User: The target is an Mce family protein from Gordonia amarae, possibly just one domain of it, and the binder is an 89-residue miniprotein.

Target sequence: MLFTGNGDDDEAGRAQALAAATTGVTTMLTADPADAEGFADRVIGTSAGQRRDQLTAARDSLIDAARGLATPSTGNVIVAGLRSDPTDGDAEGSTAQALLVAEASDPELVGSTAQGDRITLSVRLLRTADGWRITGAVPVKAGS

Starting binder: NEEEEEEELEEQIELLFWLINLFERILKREEKEGKGEKGKEKVLRGMFGGKKIKITAKSAEELEKKKKELLKKKPKDVTKYVKKYIEED

What is the site like?

Reply: It is mostly helical, with a hydrophobic patch around target Met28, Phe39, Leu55 and Leu62. Strand residues Arg124 and Val138 lie toward one end, and acidic Asp106 and Glu108 toward the other. The binder lays its first helix across this surface, with its first strand beside target Gln54. All structures and binding outcomes here are computational predictions, and none has been measured.

User: What happens with L22F, I26V and R29I, all in the binder's first helix?

Reply: Computed binding goes down sharply. Originally, binder Leu22 and Ile26 rest against target Ala65, Ile26 also meets Asp64, and Arg29 lies against Gly68. The variant cannot be placed reliably, so its contacts are unknown and no single edit can be blamed.

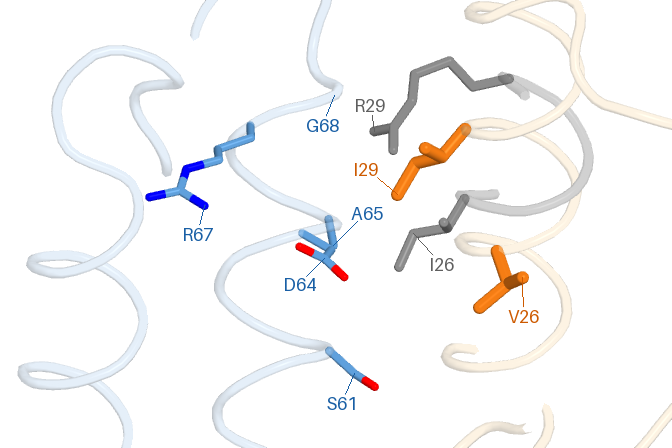
R29I and I26V, overlaid on the earlier pose near target Asp64, Ala65 and Gly68, with old side chains gray, new ones orange and target residues blue. Each close-up shows one of several predicted models, with close polar atoms joined by dashes; the text follows the consensus of the predictions, so the two can differ.

User: How about L16K in that helix, with L44R and M47K in the first strand?

Reply: The calculation strongly disfavors them. Binder Leu16 and Leu44 only graze target Gln54 and Ser61, while Met47 lies against Asp53 and Gln54. No dependable pose emerges for the variant. Replacing three hydrophobic side chains with positive charges may disturb the binder's own fold.

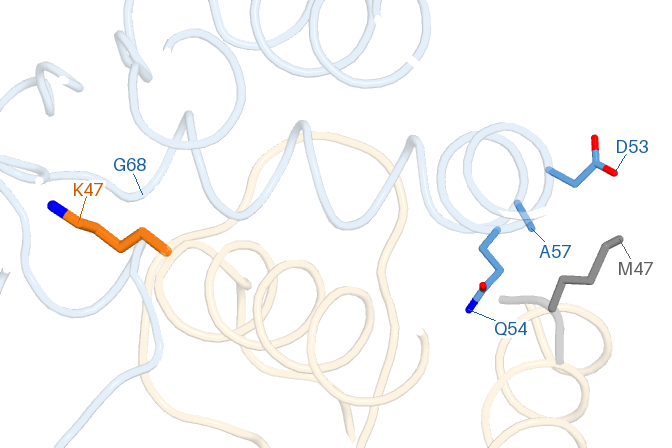
M47K, overlaid on the earlier pose near target Asp53, Gln54 and Ala57.

User: And E10L and L22F with G50N, in a loop?

Reply: This variant underperforms badly in silico. Binder Phe22 reaches beyond target Ala65 to Phe39 and Leu109, but Leu10 loses Glu10's contact with Val138, and Asn50 makes no lasting contact. Binder Gln12 also loses its hydrogen bond to target Gln50. The added hydrophobic contact comes with losses elsewhere.

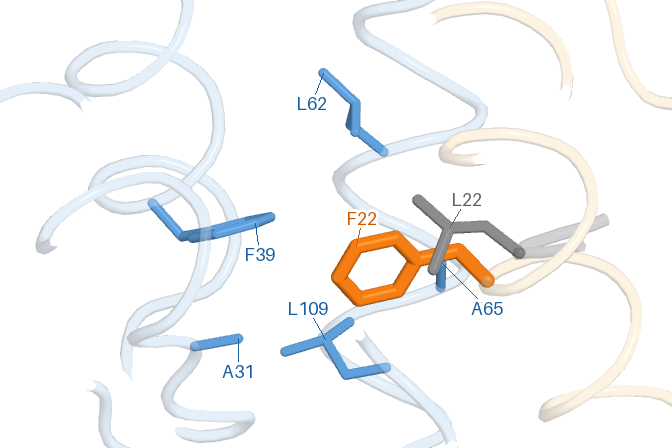
L22F among target Phe39, Leu62, Ala65 and Leu109.

User: What does V43R do on its own?

Reply: Computed binding is essentially unchanged. Valine and arginine both just brush target Ser61, so this strand position seems peripheral enough to accept a charge. The working design is still the starting sequence.

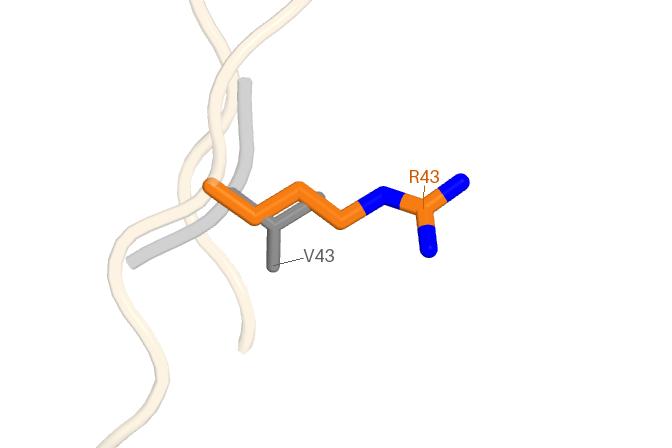
V43R, with no target residue near enough to be drawn.

User: And its neighbor, L44F?

Reply: It performs about equally in silico and is not kept. The ring settles against target Ala58 and Ser61, where leucine only skims Ser61, but the closer fit brings no clear gain.

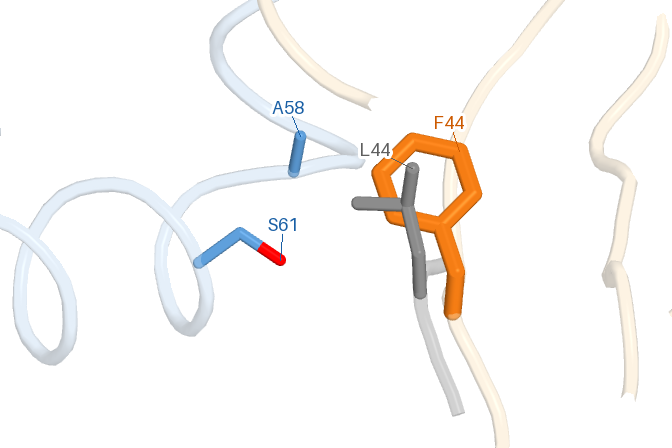
L44F beside target Ala58 and Ser61.

User: What about E10V, W18Y and G46L?

Reply: Computed binding falls a long way. Binder Trp18 contacts target Met28, Phe39 and Leu62 and hydrogen-bonds to the Leu109 backbone. Tyr18 keeps that bond and Leu62, but trades Met28 and Phe39 for packing along residues 109 to 111. Val10 loses target Val138, and Leu46 only grazes Ala57 and Ala58. Any of these edits could contribute.

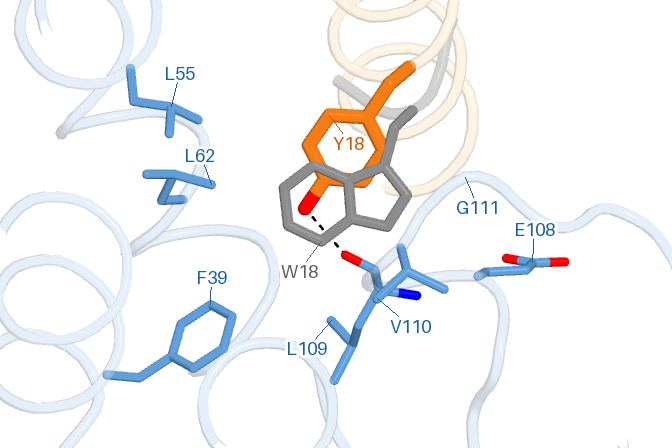
W18Y near target Phe39, Leu62, Leu109, Val110 and Gly111.

User: How does R29H fare?

Reply: It is disfavored by the calculation. Histidine meets target Ala70, whereas arginine lies against Gly68. Despite some new contacts elsewhere, binder Trp18 loses its bond to target Leu109, and Arg25 stops resting against Glu108. The long arginine may help hold the helix in position.

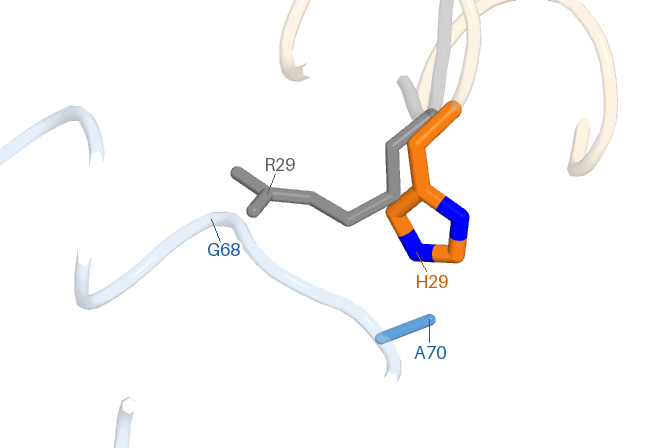
R29H near target Gly68 and Ala70, with the old binder overlaid on the new pose.

User: What about E7T, early in the first helix?

Reply: Computed binding holds level, and the edit is left behind. Glutamate only brushes target Gln97 and Arg124, and threonine brushes Arg124, so there appears to be little interaction to lose.

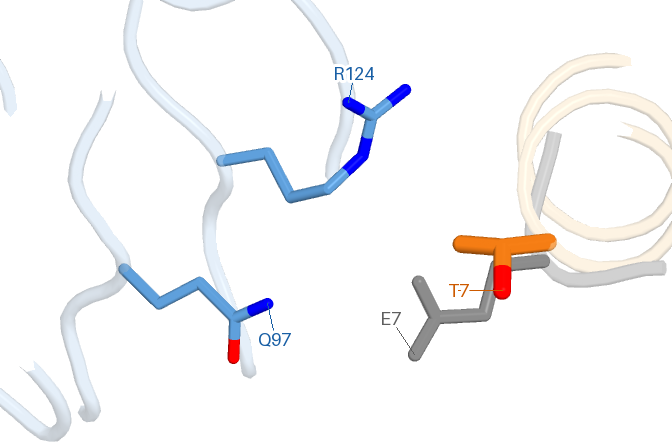
E7T near target Gln97 and Arg124.

User: Suppose E11D, L22F and G46A are combined?

Reply: They are heavily disfavored in silico. Binder Asp11 keeps the salt bridge to target Arg124 but, being shorter, misses Val138. Ala46 makes only glancing contact. Phe22 again spreads onto target Phe39 and Leu109, and binder Arg25 loses its packing with Glu108. The ring may displace its neighbors, though L22F is not isolated.

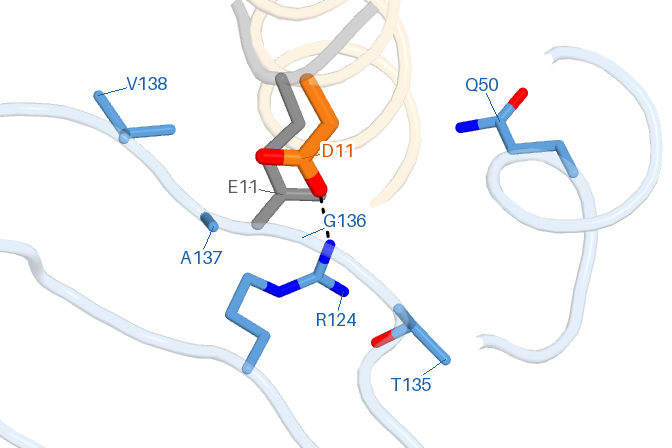
E11D near target Arg124, Gly136 and Val138.

User: What does I26T do alone?

Reply: Computed binding goes up, and this variant becomes the working design. Isoleucine presses against target Asp64 and Ala65, while threonine only skims them. A smaller, polar side chain may sit more comfortably beside the aspartate, though the contacts alone do not explain the gain.

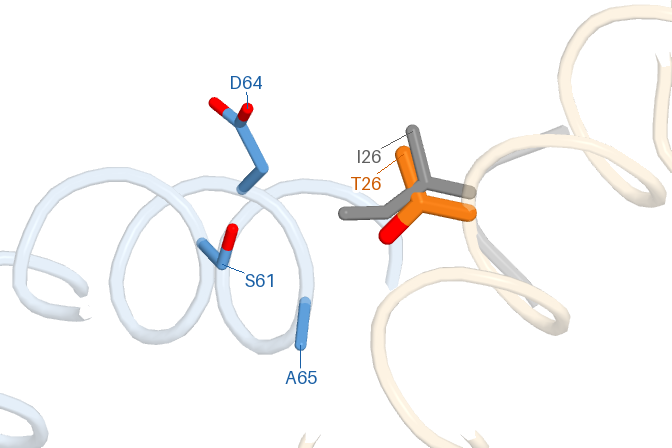
I26T beside target Ser61, Asp64 and Ala65.

User: With Thr26 in place, what about M47A?

Reply: It underperforms the working design in silico. Alanine keeps the backbone hydrogen bond and contact with target Gln54, but no longer reaches Asp53. Methionine's length probably provides useful coverage of that helix.

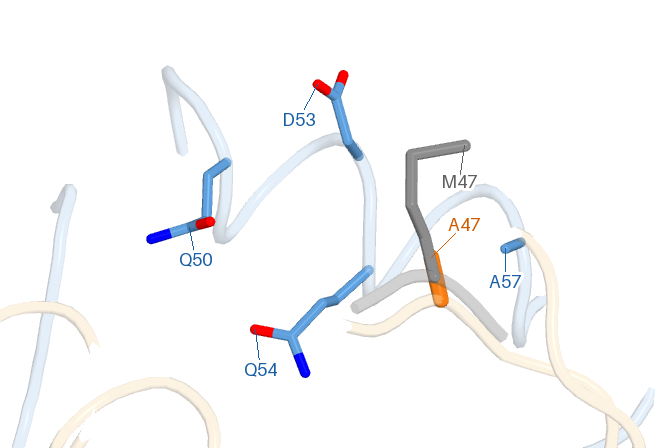
M47A near target Asp53, Gln54 and Ala57.

User: And K66L, in the binder's second helix?

Reply: The calculation shows no real preference. Neither side chain makes sustained contact with the target, which fits a position outside the interface. Lys66 stays.

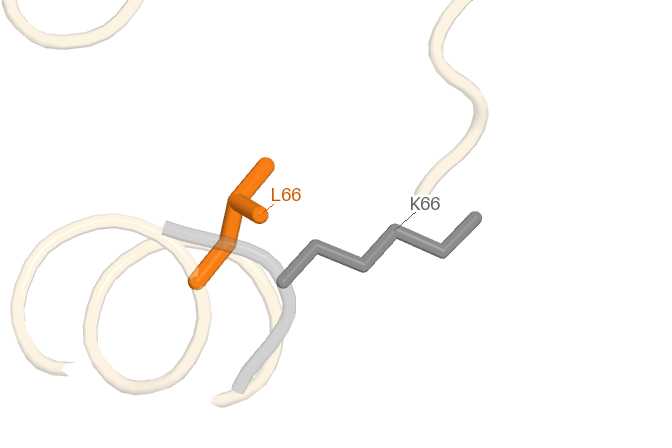
K66L, with no target residue within drawing range.

User: What comes of L15W, L19A and L22E?

Reply: Computed binding drops steeply. Binder Leu15 normally contacts target Arg51, Gln54 and Leu55, Leu19 covers Ala58 and Leu62, and Leu22 meets Ala65. The variant has no trustworthy pose. Adding bulk, a gap and a charge at once plausibly spoils this hydrophobic face.

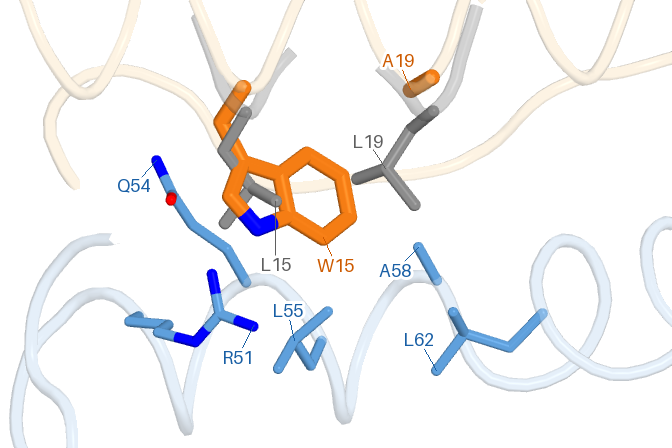
L15W and L19A near target Arg51, Gln54, Leu55, Ala58 and Leu62.

User: How does L16V compare?

Reply: The calculation disfavors it. Both residues merely graze target Gln54, so the contacts offer no explanation. Valine suits helices less well than leucine, and the cost may lie within the binder.

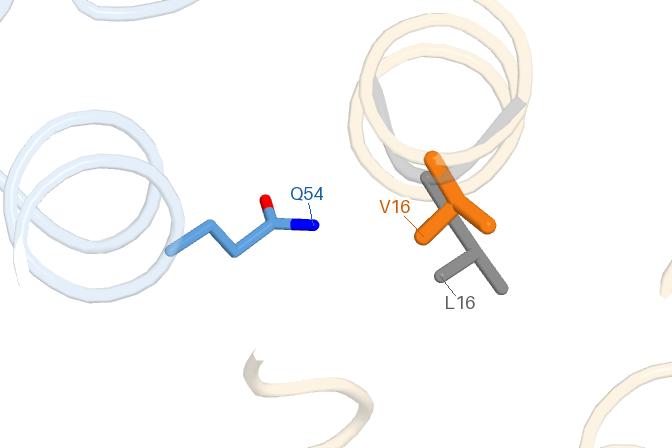
L16V beside target Gln54.

User: And R45K, in the first strand?

Reply: Computed binding stays about the same, so Arg45 remains. Both side chains are long and positive, and both residues touch target Ala57 and Ala58 only lightly.

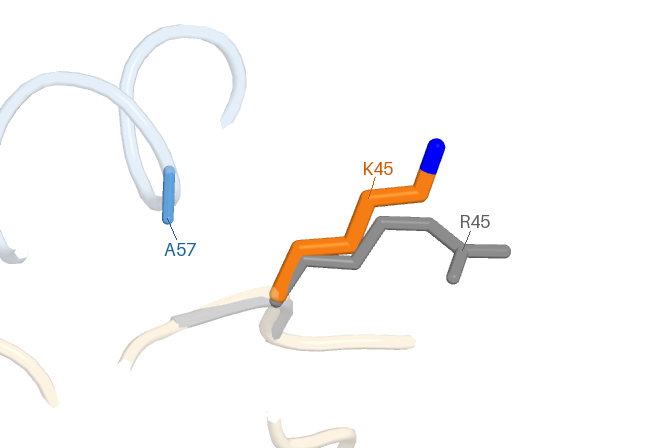
R45K beside target Ala57.

User: What about E11L, L15T and M47A together?

Reply: The variant roughly matches the working design in silico and is not adopted. Binder Leu11 lies against target Arg124 without the salt bridge, Thr15 keeps Gln54 and Leu55 but loses Arg51, and Ala47 loses Asp53. Binder Leu19 gains target Gln54 and Leu55, and Trp18 gains Val43, which may compensate. Evidently the salt bridge is dispensable in this combination.

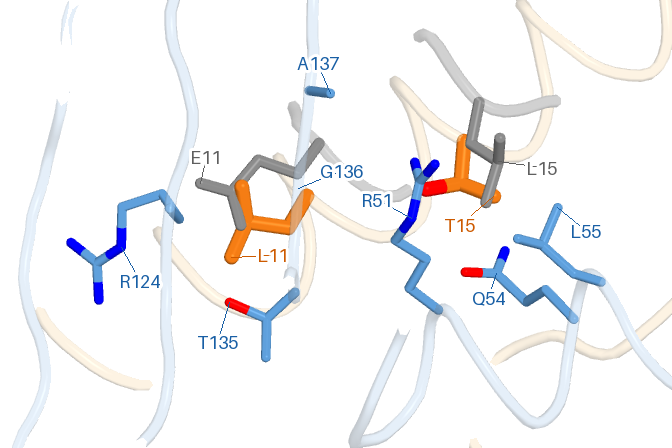
E11L and L15T near target Arg51, Gln54, Leu55 and Arg124.

User: What happens with E7R, W18G and G46T?

Reply: Computed binding is about unchanged, and the working design stands. Gly18 gives up tryptophan's contacts with target Met28, Leu62 and Leu109. Binder Thr46 adds a hydrogen bond to the backbone of target Gln54, and Arg7 lies against Arg124 despite their like charges. These additions may offset the missing ring.

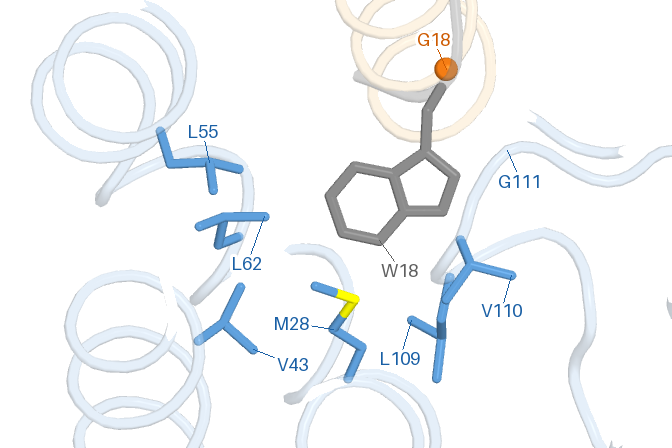
W18G near target Met28, Leu62, Leu109 and Gly111.

User: And L16A, L22N and V43S?

Reply: In silico, they underperform by a wide margin. Binder Ala16 still brushes target Gln54, Asn22 still meets Ala65, and Ser43 loses a faint contact with Ser61. Such small differences do not explain the drop, though losing three hydrophobic side chains could loosen the binder's fold.

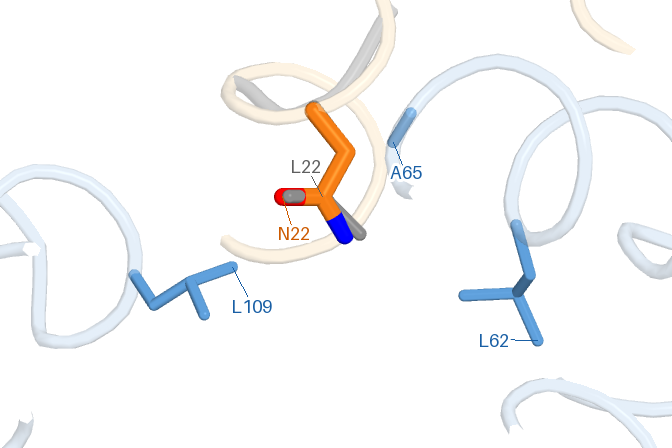
L22N near target Leu62, Ala65 and Leu109.

User: What about E7R, L44F and G46T?

Reply: The calculation favors this variant, and all three edits join the working design. Where the old residues only graze the target, Arg7 lies against Arg124, Phe44 rests on Ser61, and Thr46 hydrogen-bonds to the Gln54 backbone. Arginines can stack despite their charge, and threonine suits a strand. No edit earns sole credit: L44F alone makes little difference on the starting design, and the other two are never separated.

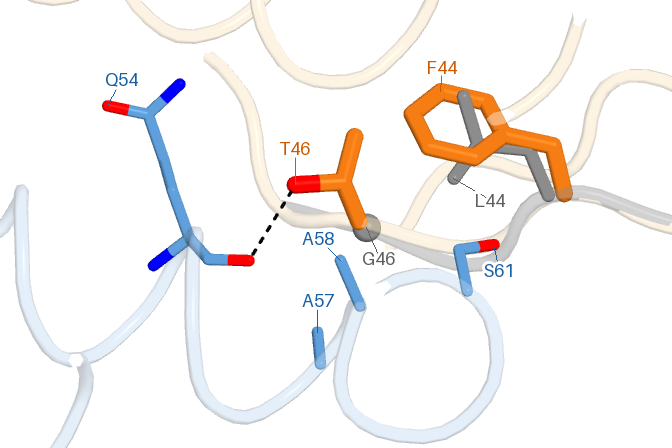
G46T and L44F beside target Gln54, Ala57, Ala58 and Ser61.

User: Which design is best overall?

Reply: That last variant, carrying E7R, I26T, L44F and G46T. It outperforms the starting design in silico, with a confidently predicted interface.

Final binder: NEEEEERELEEQIELLFWLINLFERTLKREEKEGKGEKGKEKVFRTMFGGKKIKITAKSAEELEKKKKELLKKKPKDVTKYVKKYIEED

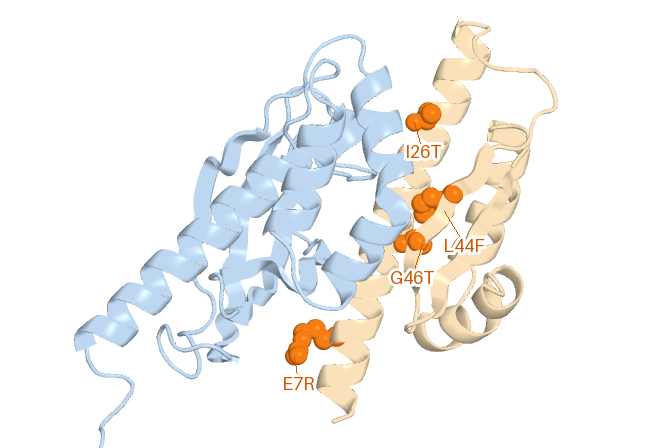
The whole final complex, with the target pale blue, the binder pale orange and side chains that differ from the start as orange spheres.

User: So what does this target want from a binder?

Reply: The predictions favor a helix with a hydrophobic middle and polar ends. Binder Leu15, Trp18, Leu19 and Leu22 cover target Leu55, Met28, Leu62 and Ala65, although some combinations tolerate smaller residues at 15 or 18. At one end, binder Glu11 pairs with target Arg124, Gln12 bonds to Gln50, and Glu10 and Glu14 lie against Val138. At the other, binder Arg25 pairs with target Asp106 and Glu108, Arg29 bonds to the Asp64 and Gly68 backbone, and position 26 prefers threonine to isoleucine.

On the strand, the predictions favor long Met47 over alanine, and Phe44 and Thr46 as a set with Arg7 in the helix. Positions 43, 45 and 66 accept the single edits tried.

The calculation argues against histidine at 29, valine at 16 and several charges at once in place of hydrophobic residues. Replacing Leu22 is also best avoided: every variant that does so shows a large fall in computed binding, though always alongside other edits.